A phenylalanine on one of the target's helices lies where the nanobody's CDR2 and CDR3 loops meet, touched by both. The target is a glutathione S-transferase family protein from Alcaligenaceae, possibly a single domain of it. All structures and binding outcomes here are computed predictions, not measurements.

Target sequence: MSSLLRLHGTPLSNYYNKVKIALLEQGRAFEEVHALPADLWPQAGSPTGKIPWLQTPDGHCLHESAAIIEYLEETRGDAPSLFPVHPVDRARCRELVQYLELYIELPVRDLYGAAFWGATLETGQADRAIQQAEKGLKFLARRASFDPWLCGDTFSQADATAWAHLTTVQRALHFVGAGDLMATALPTLPAYLEKLAARPSIAHVINDIRLELRRQSGKS

Starting nanobody: QVQLVESGGGLVQAGGSLRLSCAASERTFSRYTMGWFRQAPGKEREFVAAISTNGVGTDYADSVKGRFTISRDNNKNTISLQMNSLKPEDTAVYYCAAVLGNWFELDADFYVHWGQGTQVTVSS

Predicted complex (target, then binder):
Amino acid sequence: MSSLLRLHGTPLSNYYNKVKIALLEQGRAFEEVHALPADLWPQAGSPTGKIPWLQTPDGHCLHESAAIIEYLEETRGDAPSLFPVHPVDRARCRELVQYLELYIELPVRDLYGAAFWGATLETGQADRAIQQAEKGLKFLARRASFDPWLCGDTFSQADATAWAHLTTVQRALHFVGAGDLMATALPTLPAYLEKLAARPSIAHVINDIRLELRRQSGKS
Amino acid sequence: QVQLVESGGGLVQAGGSLRLSCAASERTFSRYTMGWFRQAPGKEREFVAAISTNGVGTDYADSVKGRFTISRDNNKNTISLQMNSLKPEDTAVYYCAAVLGNWFELDADFYVHWGQGTQVTVSS
């Protein structure tokens, strides 16, 4: 069946896993194709060299996780919606997704080269990322109840995004000695993330992360 | 293949101190998160402590926080666990473990490479 969705990236990428959780929540059939940012240029068709990207069954290549999520929502048929039902709740869900990405994940992403890929930190780099993350987390604390989900009674794309990004942010903050920042700013967050980890789609992703770490260690 | 060898175990009286060491054979040791786990007879293996690739990020089980200190020396490819104020409940086989990247997981299933273990016995 050459008509399957094909998701390109790595199980270790938070943006890849944001999309993968959505595919699993919809019960969509898809293939996973290993790709790294450096591996994507020039033959992968990615204009930024970034992951993830999605190949549609009819051969189109979609980039940017937000655009990919909208495509999945629009083509879901009978699959569960990734968003709430009512228009304002759908907008709030998208607002929270953007907030998590722009005001928490993006500032902390500045640390990923050092935290995950062996680059050296520049003077002041950690302090700036920590300060921005603290601001974003305090704002999230004022907006979110986590009772039980970000957008209300049902799991949505906001929760998938929160798990994918905040677990990665936690690891980067821990690397620079700020591992208590998230729990201090948002005391309910550790229990919320643990609850998300038990959800079948996210548990699947966690297991695939573990397997990829083993595969990479076996190559040494 | 990463090889991990623990040392420093032994018998110590309650209230005493002991320092465990773990030597690693891997050239890129600095790319690994290192952890200590322990297993008492009849119990499941439990998390003790973890340290990030650069030595800055640390995490401890609640039962040992304030008493144990994990450290690493990337030039010598070693990690250590300084154990102070030891209690009989700390009696266990202690294992050094490694996982590639910065994964501060309490779950032993994430750690890929394991040492053979060193016995720590705390007498009352």

Numbering runs sequentially along each chain. The phenylalanine is target Phe175, and CDR2 covers it along with its neighbours His174 and Val176. CDR3 also reaches target Leu12, Ala115, Phe116, Arg171 and the helix from Ile206 to Ser217. The starting nanobody is the first baseline.

## Candidate 1

Leucine in place of Val112 in CDR3 probably impairs binding in the model. The longer side chain trades target Ser217 for Leu213 while staying against Arg214. Binder Glu105 gains a salt bridge to target Arg171, but binder Asp109 loses its backbone hydrogen bond to Arg214, which may be the greater cost. Valine stays.

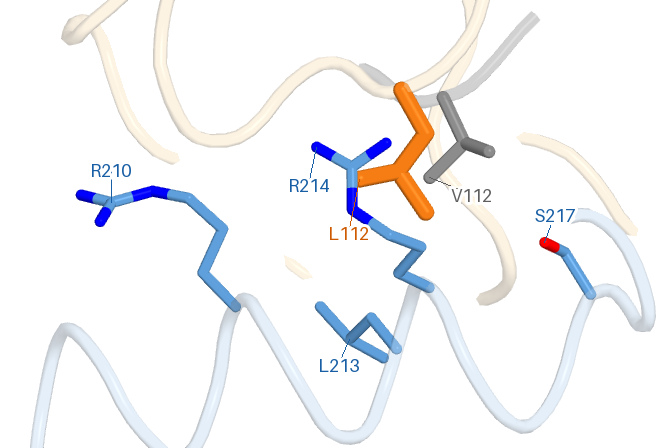
Leucine (orange) in place of Val112 (gray), with target Arg210, Leu213, Arg214 and Ser217 in blue. The close-ups each come from a single predicted structure, whose polar contacts are dashed; the text counts only contacts that most of the models share.

## Candidate 2

With glycine in place of Ser52, serine in place of Asp59 and tyrosine in place of Asp109, predicted binding goes down sharply. Gly52 gives up the contact with target Phe175, while Ser59, like the aspartate, only grazes target His174. Tyr109 still rests on target Arg210 but lacks the backbone hydrogen bond to Arg214. Both loops lose contacts, so the cause cannot be assigned. The baseline holds.

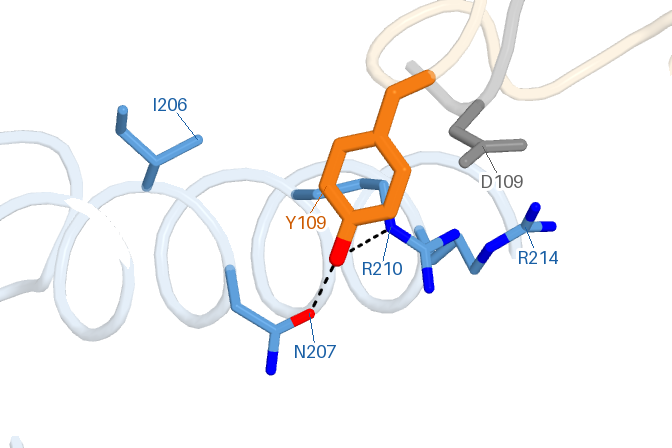
Tyrosine in place of Asp109, near target Ile206, Arg210 and Arg214.

## Candidate 3

Modeling suggests that, with threonine in place of Ser52, the binder gains affinity. Threonine keeps target Phe175 and also reaches His174, so its extra methyl group plausibly fills space beside these rings. Binder Thr58 loses its backbone hydrogen bond to His174. The bridge from Glu105 to target Arg171 forms too, as it does in both rejected candidates. Thr52 joins the baseline.

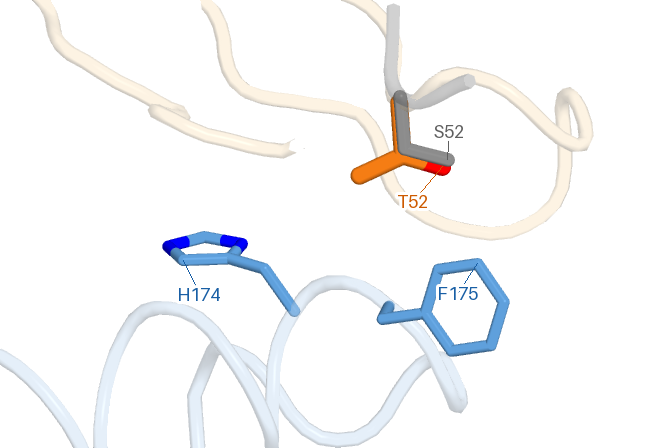
Threonine in place of Ser52, beside target His174 and Phe175.

## Candidate 4

If the binder takes lysine in place of Thr53, glutamate in place of Gly57 and lysine in place of Leu100, the complex is expected to form far less readily. The original residues lightly touch target Phe175, His174 and the helix around Gln216, respectively. The variant cannot be placed reliably, so any penalty from putting charges at the rim is conjecture. None is kept.

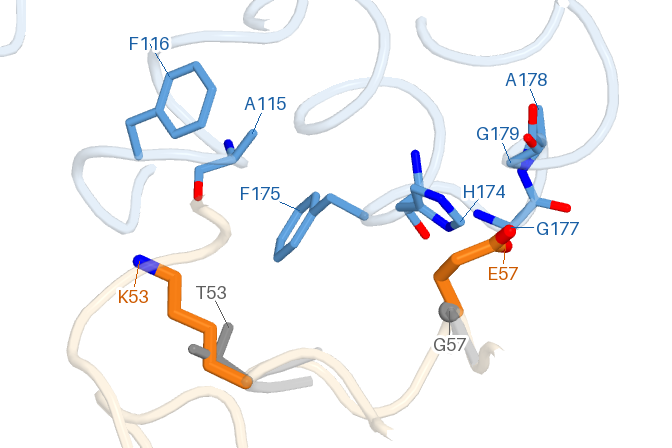
Glutamate in place of Gly57 and lysine in place of Thr53, overlaid on the baseline pose near target Phe116, His174 and Phe175.

## Candidate 5

Glutamine in place of Leu100 probably makes no real difference to modelled binding. Leucine skims target Leu213, Gln216 and Ser217, whereas glutamine hydrogen-bonds to the Leu213 backbone. Binder Val112 meanwhile loses target Ser217. The position appears to accept a polar side chain, but the baseline keeps leucine.

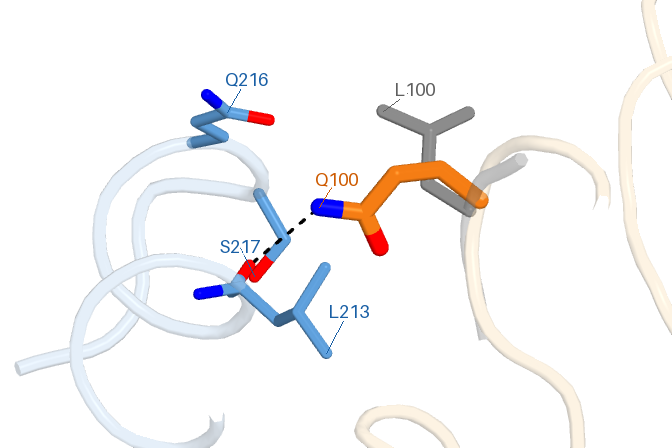
Glutamine in place of Leu100, with target Leu213, Gln216 and Ser217.

## Candidate 6

With leucine in place of Val56, glutamine in place of Trp103 and tyrosine in place of Asp107, computed binding falls steeply. In the baseline, Val56 lies against target Val176, Trp103 sits among target Leu12, Arg171, Ile209 and Leu213, and Asp107 pairs with target Arg210. No trustworthy arrangement emerges for the variant, which is dropped. Losing the large ring or the salt bridge could each matter.

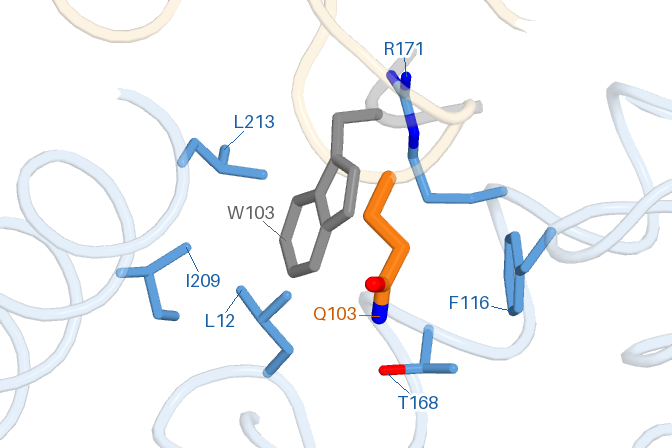
Glutamine in place of Trp103, among target Leu12, Arg171, Ile209 and Leu213.

## Candidate 7

Modeling suggests that, with serine in place of Phe110, the binder loses affinity. This CDR3 ring covers target Ile206, Ile209, Arg210 and Leu213, a largely hydrophobic helix face. Small, polar serine only brushes Arg210, and binder Trp103 slips off Ile209. Lost burial is the likely cause, and Phe110 stays.

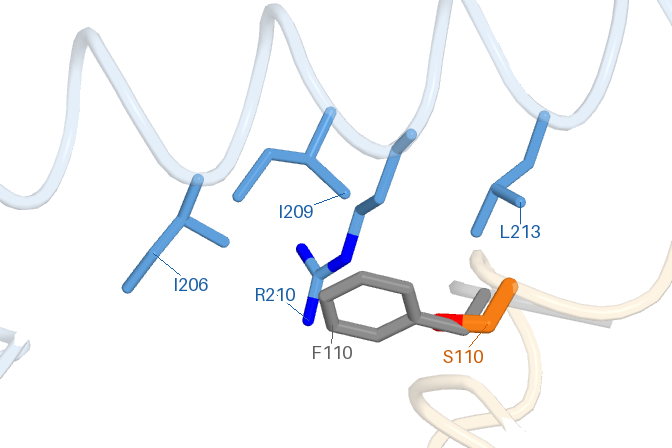
Serine in place of Phe110, facing target Ile206, Ile209, Arg210 and Leu213.

## Candidate 8

If CDR3 takes asparagine in place of Gly101, phenylalanine in place of Asn102 and tyrosine in place of Glu105, the complex is predicted to form much less readily. Gly101 has no stable partner, but Asn102 hydrogen-bonds to the target's Ala115 backbone and Glu105 pairs with its Arg171. The added bulk may crowd the loop, though the variant's position is too uncertain to tell. The baseline is unchanged.

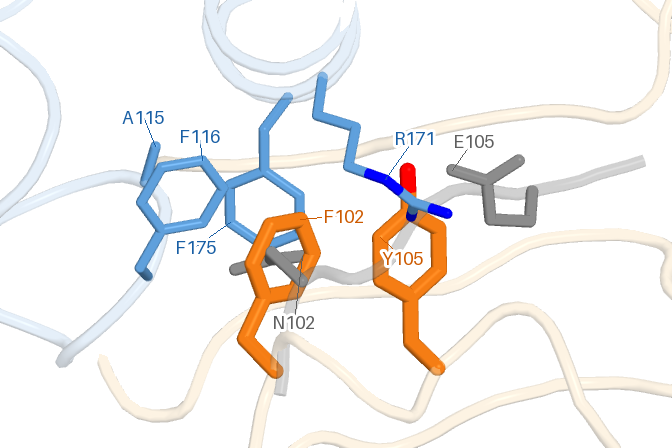
Phenylalanine in place of Asn102 and tyrosine in place of Glu105, with target Ala115, Phe116, Arg171 and Phe175.

## Candidate 9

Glycine in place of Leu100 probably impairs binding severely, according to the prediction. Faint contacts with target Leu213 and Ser217 persist, so the contacts do not explain the size of the loss. Since glutamine is tolerated here, glycine may simply leave CDR3 too flexible. Leucine remains.

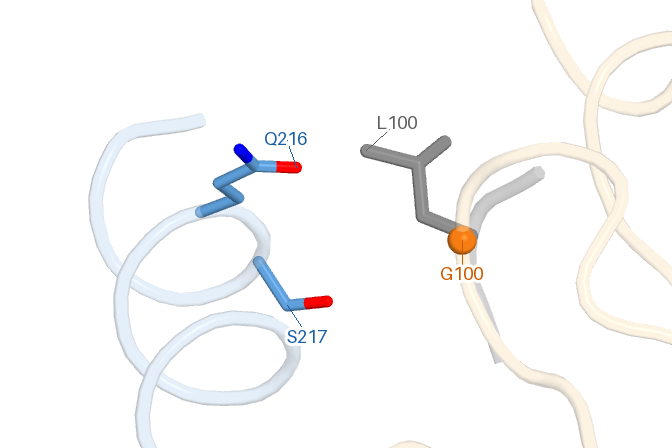
Glycine in place of Leu100, near target Gln216 and Ser217.

## Candidate 10

With leucine in place of Trp103, predicted binding goes down a long way. Leucine retains target Arg171 and Leu213 but misses Leu12 and Ile209. This single replacement suggests that a hydrophobic side chain is not enough, and that spanning the patch takes the breadth of the indole ring. Tryptophan stays.

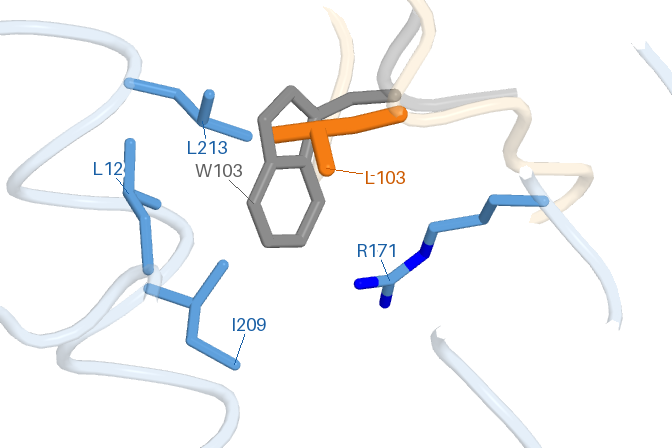
Leucine in place of Trp103, with target Leu12, Arg171, Ile209 and Leu213.

## Candidate 11

Modeling suggests that, with isoleucine in place of Val56, serine in place of Asn102 and tyrosine in place of Glu105, the binder roughly retains its affinity. Ile56 still meets target Val176. Ser102 hydrogen-bonds to the target's Ala115 backbone through both side chain and backbone, but leaves Phe175. Tyr105 exchanges the salt bridge to target Arg171 for packing and a hydrogen bond with His174. Gains and losses may cancel, and the baseline stands.

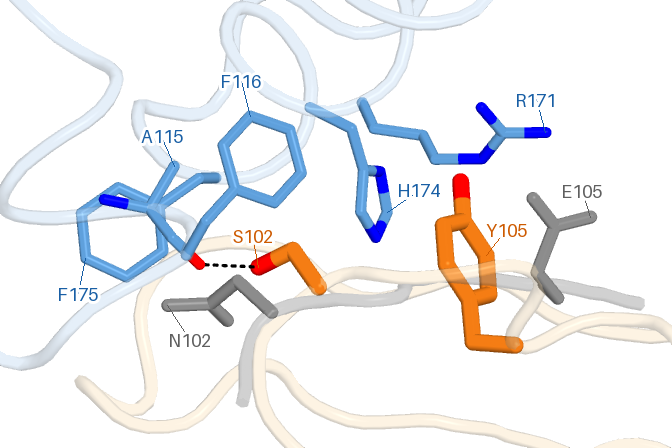
Serine in place of Asn102 and tyrosine in place of Glu105, near target Ala115, Phe116, Arg171 and His174.

## Candidate 12

If the binder takes histidine in place of Gly57, threonine in place of Asp59 and tyrosine in place of Asp109, the complex is expected to form far less readily. Gly57 and Asp59 border target His174, while Asp109 engages target Arg210 and Arg214. The variant has no dependable placement and is set aside. Tyr109 also features in candidate 2, which casts suspicion on removing an acid beside these arginines without isolating it.

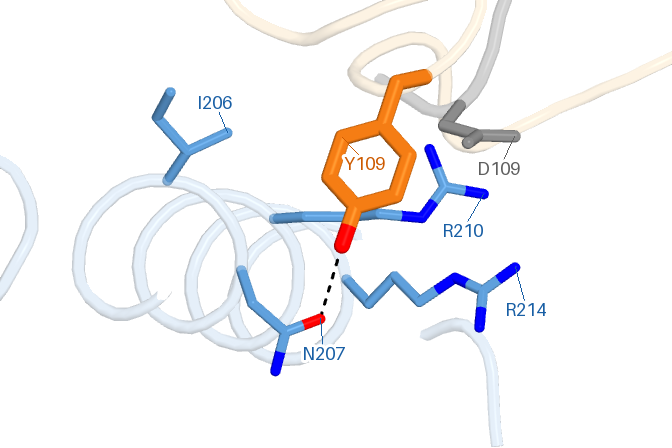
Tyrosine in place of Asp109, alongside target Ile206, Asn207, Arg210 and Arg214.

## Candidate 13

Phenylalanine in place of Glu105 probably leaves computed binding about level. The ring leans on target His174, the salt bridge to target Arg171 disappears, and binder Asn102 loses target Phe116. Aromatic contact seems able to stand in for the charge pair. The baseline keeps glutamate.

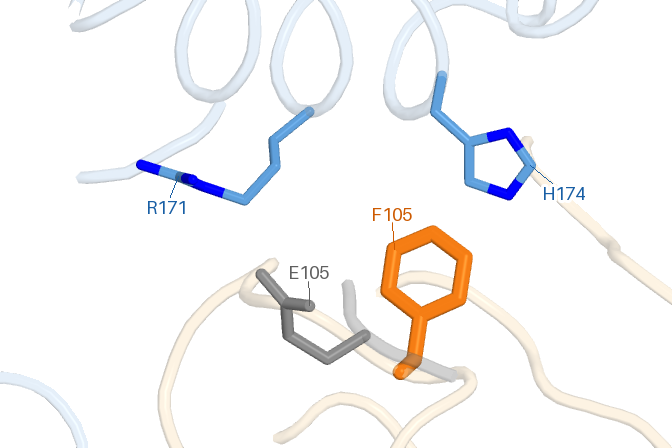
Phenylalanine in place of Glu105, with target Arg171 and His174.

## Candidate 14

With phenylalanine in place of Asn54, predicted binding drops sharply. This CDR2 asparagine both rests on target Phe175 and hydrogen-bonds to its backbone. A phenyl ring cannot make that bond and may not fit, although no reliable structure of the variant is available to check. Asn54 stays.

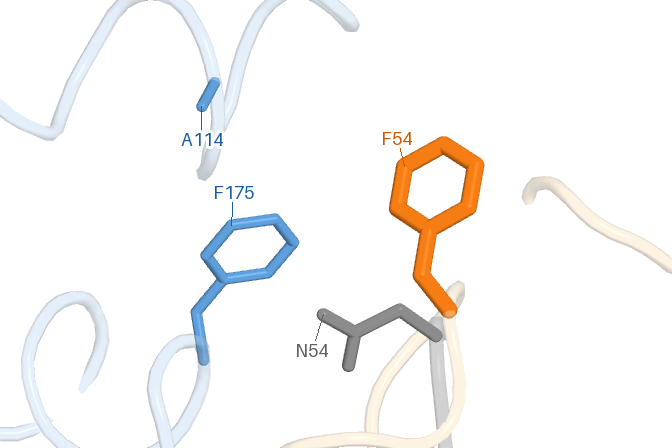
Phenylalanine in place of Asn54, near target Ala114 and Phe175.

## Candidate 15

Modeling suggests that, with glutamate in place of Asn54, tyrosine in place of Phe104 and glutamine in place of Glu105, the binder loses much of its affinity. Glu54 lets go of target Phe175, Tyr104 shifts from target His174 to Arg171 and Ile209, and neutral Gln105 cannot form the salt bridge. Given candidate 14, losing Asn54 plausibly contributes. None carries forward.

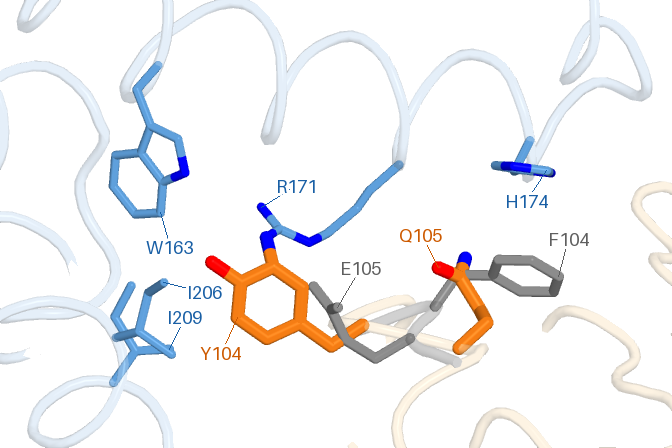
Tyrosine in place of Phe104 and glutamine in place of Glu105, with target Arg171, His174 and Ile209.

## Candidate 16

If the binder takes glutamine in place of Asp59, alanine in place of Gly101 and glycine in place of Asn102, the complex is predicted to form more readily. Gln59 eases off target His174, and Ala101 just reaches target Ala115 and Phe116. Gly102 gives up the asparagine's contacts and hydrogen-bonds through its backbone to target Arg171, which no longer pairs with binder Glu105. Binder Leu100 settles against target Leu213. The loop may seat better, but no single replacement can take the credit. All three are kept.

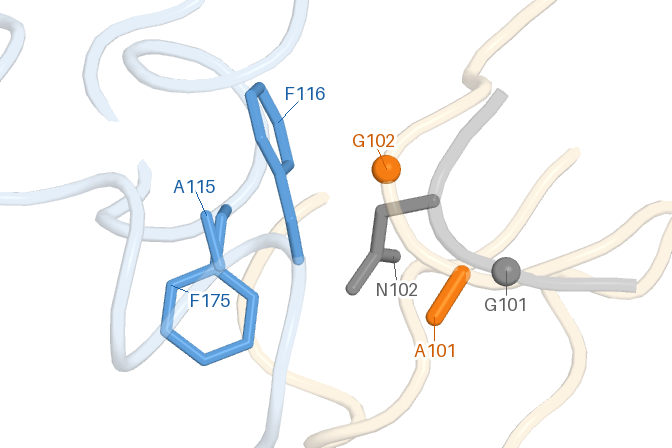
Glycine in place of Asn102 and alanine in place of Gly101, near target Ala115, Phe116 and Phe175.

## The resulting design

Candidate 16 is the best overall, carrying Thr52, Gln59, Ala101 and Gly102. It is predicted to bind better than the starting nanobody, with moderate confidence in the modelled interface.

Final sequence: QVQLVESGGGLVQAGGSLRLSCAASERTFSRYTMGWFRQAPGKEREFVAAITTNGVGTQYADSVKGRFTISRDNNKNTISLQMNSLKPEDTAVYYCAAVLAGWFELDADFYVHWGQGTQVTVSS

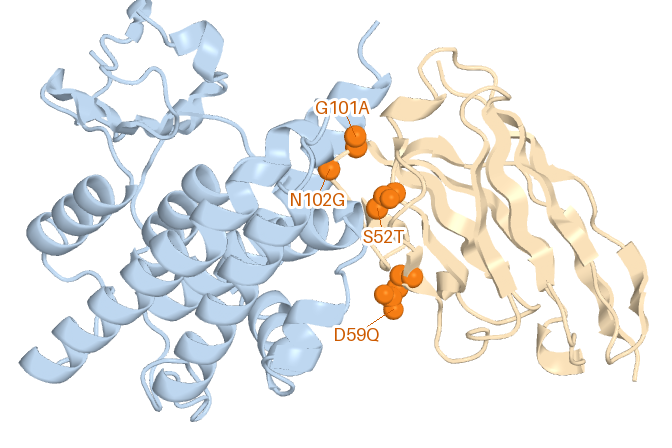
The final complex, with the target pale blue, the binder pale orange and side chains that differ from the start as orange spheres.

## What the target wants

Around target His174 to Val176, the predictions favor compact CDR2 side chains: threonine at 52, a hydrogen-bonding asparagine at 54 and a branched hydrophobe at 56. In CDR3 they favor large aromatics, Trp103 and Phe110, over target Ile209 and Leu213. Binder Asp107 and Asp109 complement target Arg210 and Arg214, though neither is tested alone. Small residues at binder positions 101 and 102 are favored in combination with Gln59, while 105 accepts an acid or an aromatic, and 100 accepts leucine or glutamine.

The predictions argue against shrinking Trp103 or Phe110, a bulky ring at 54, glycine at 100 and leucine at 112.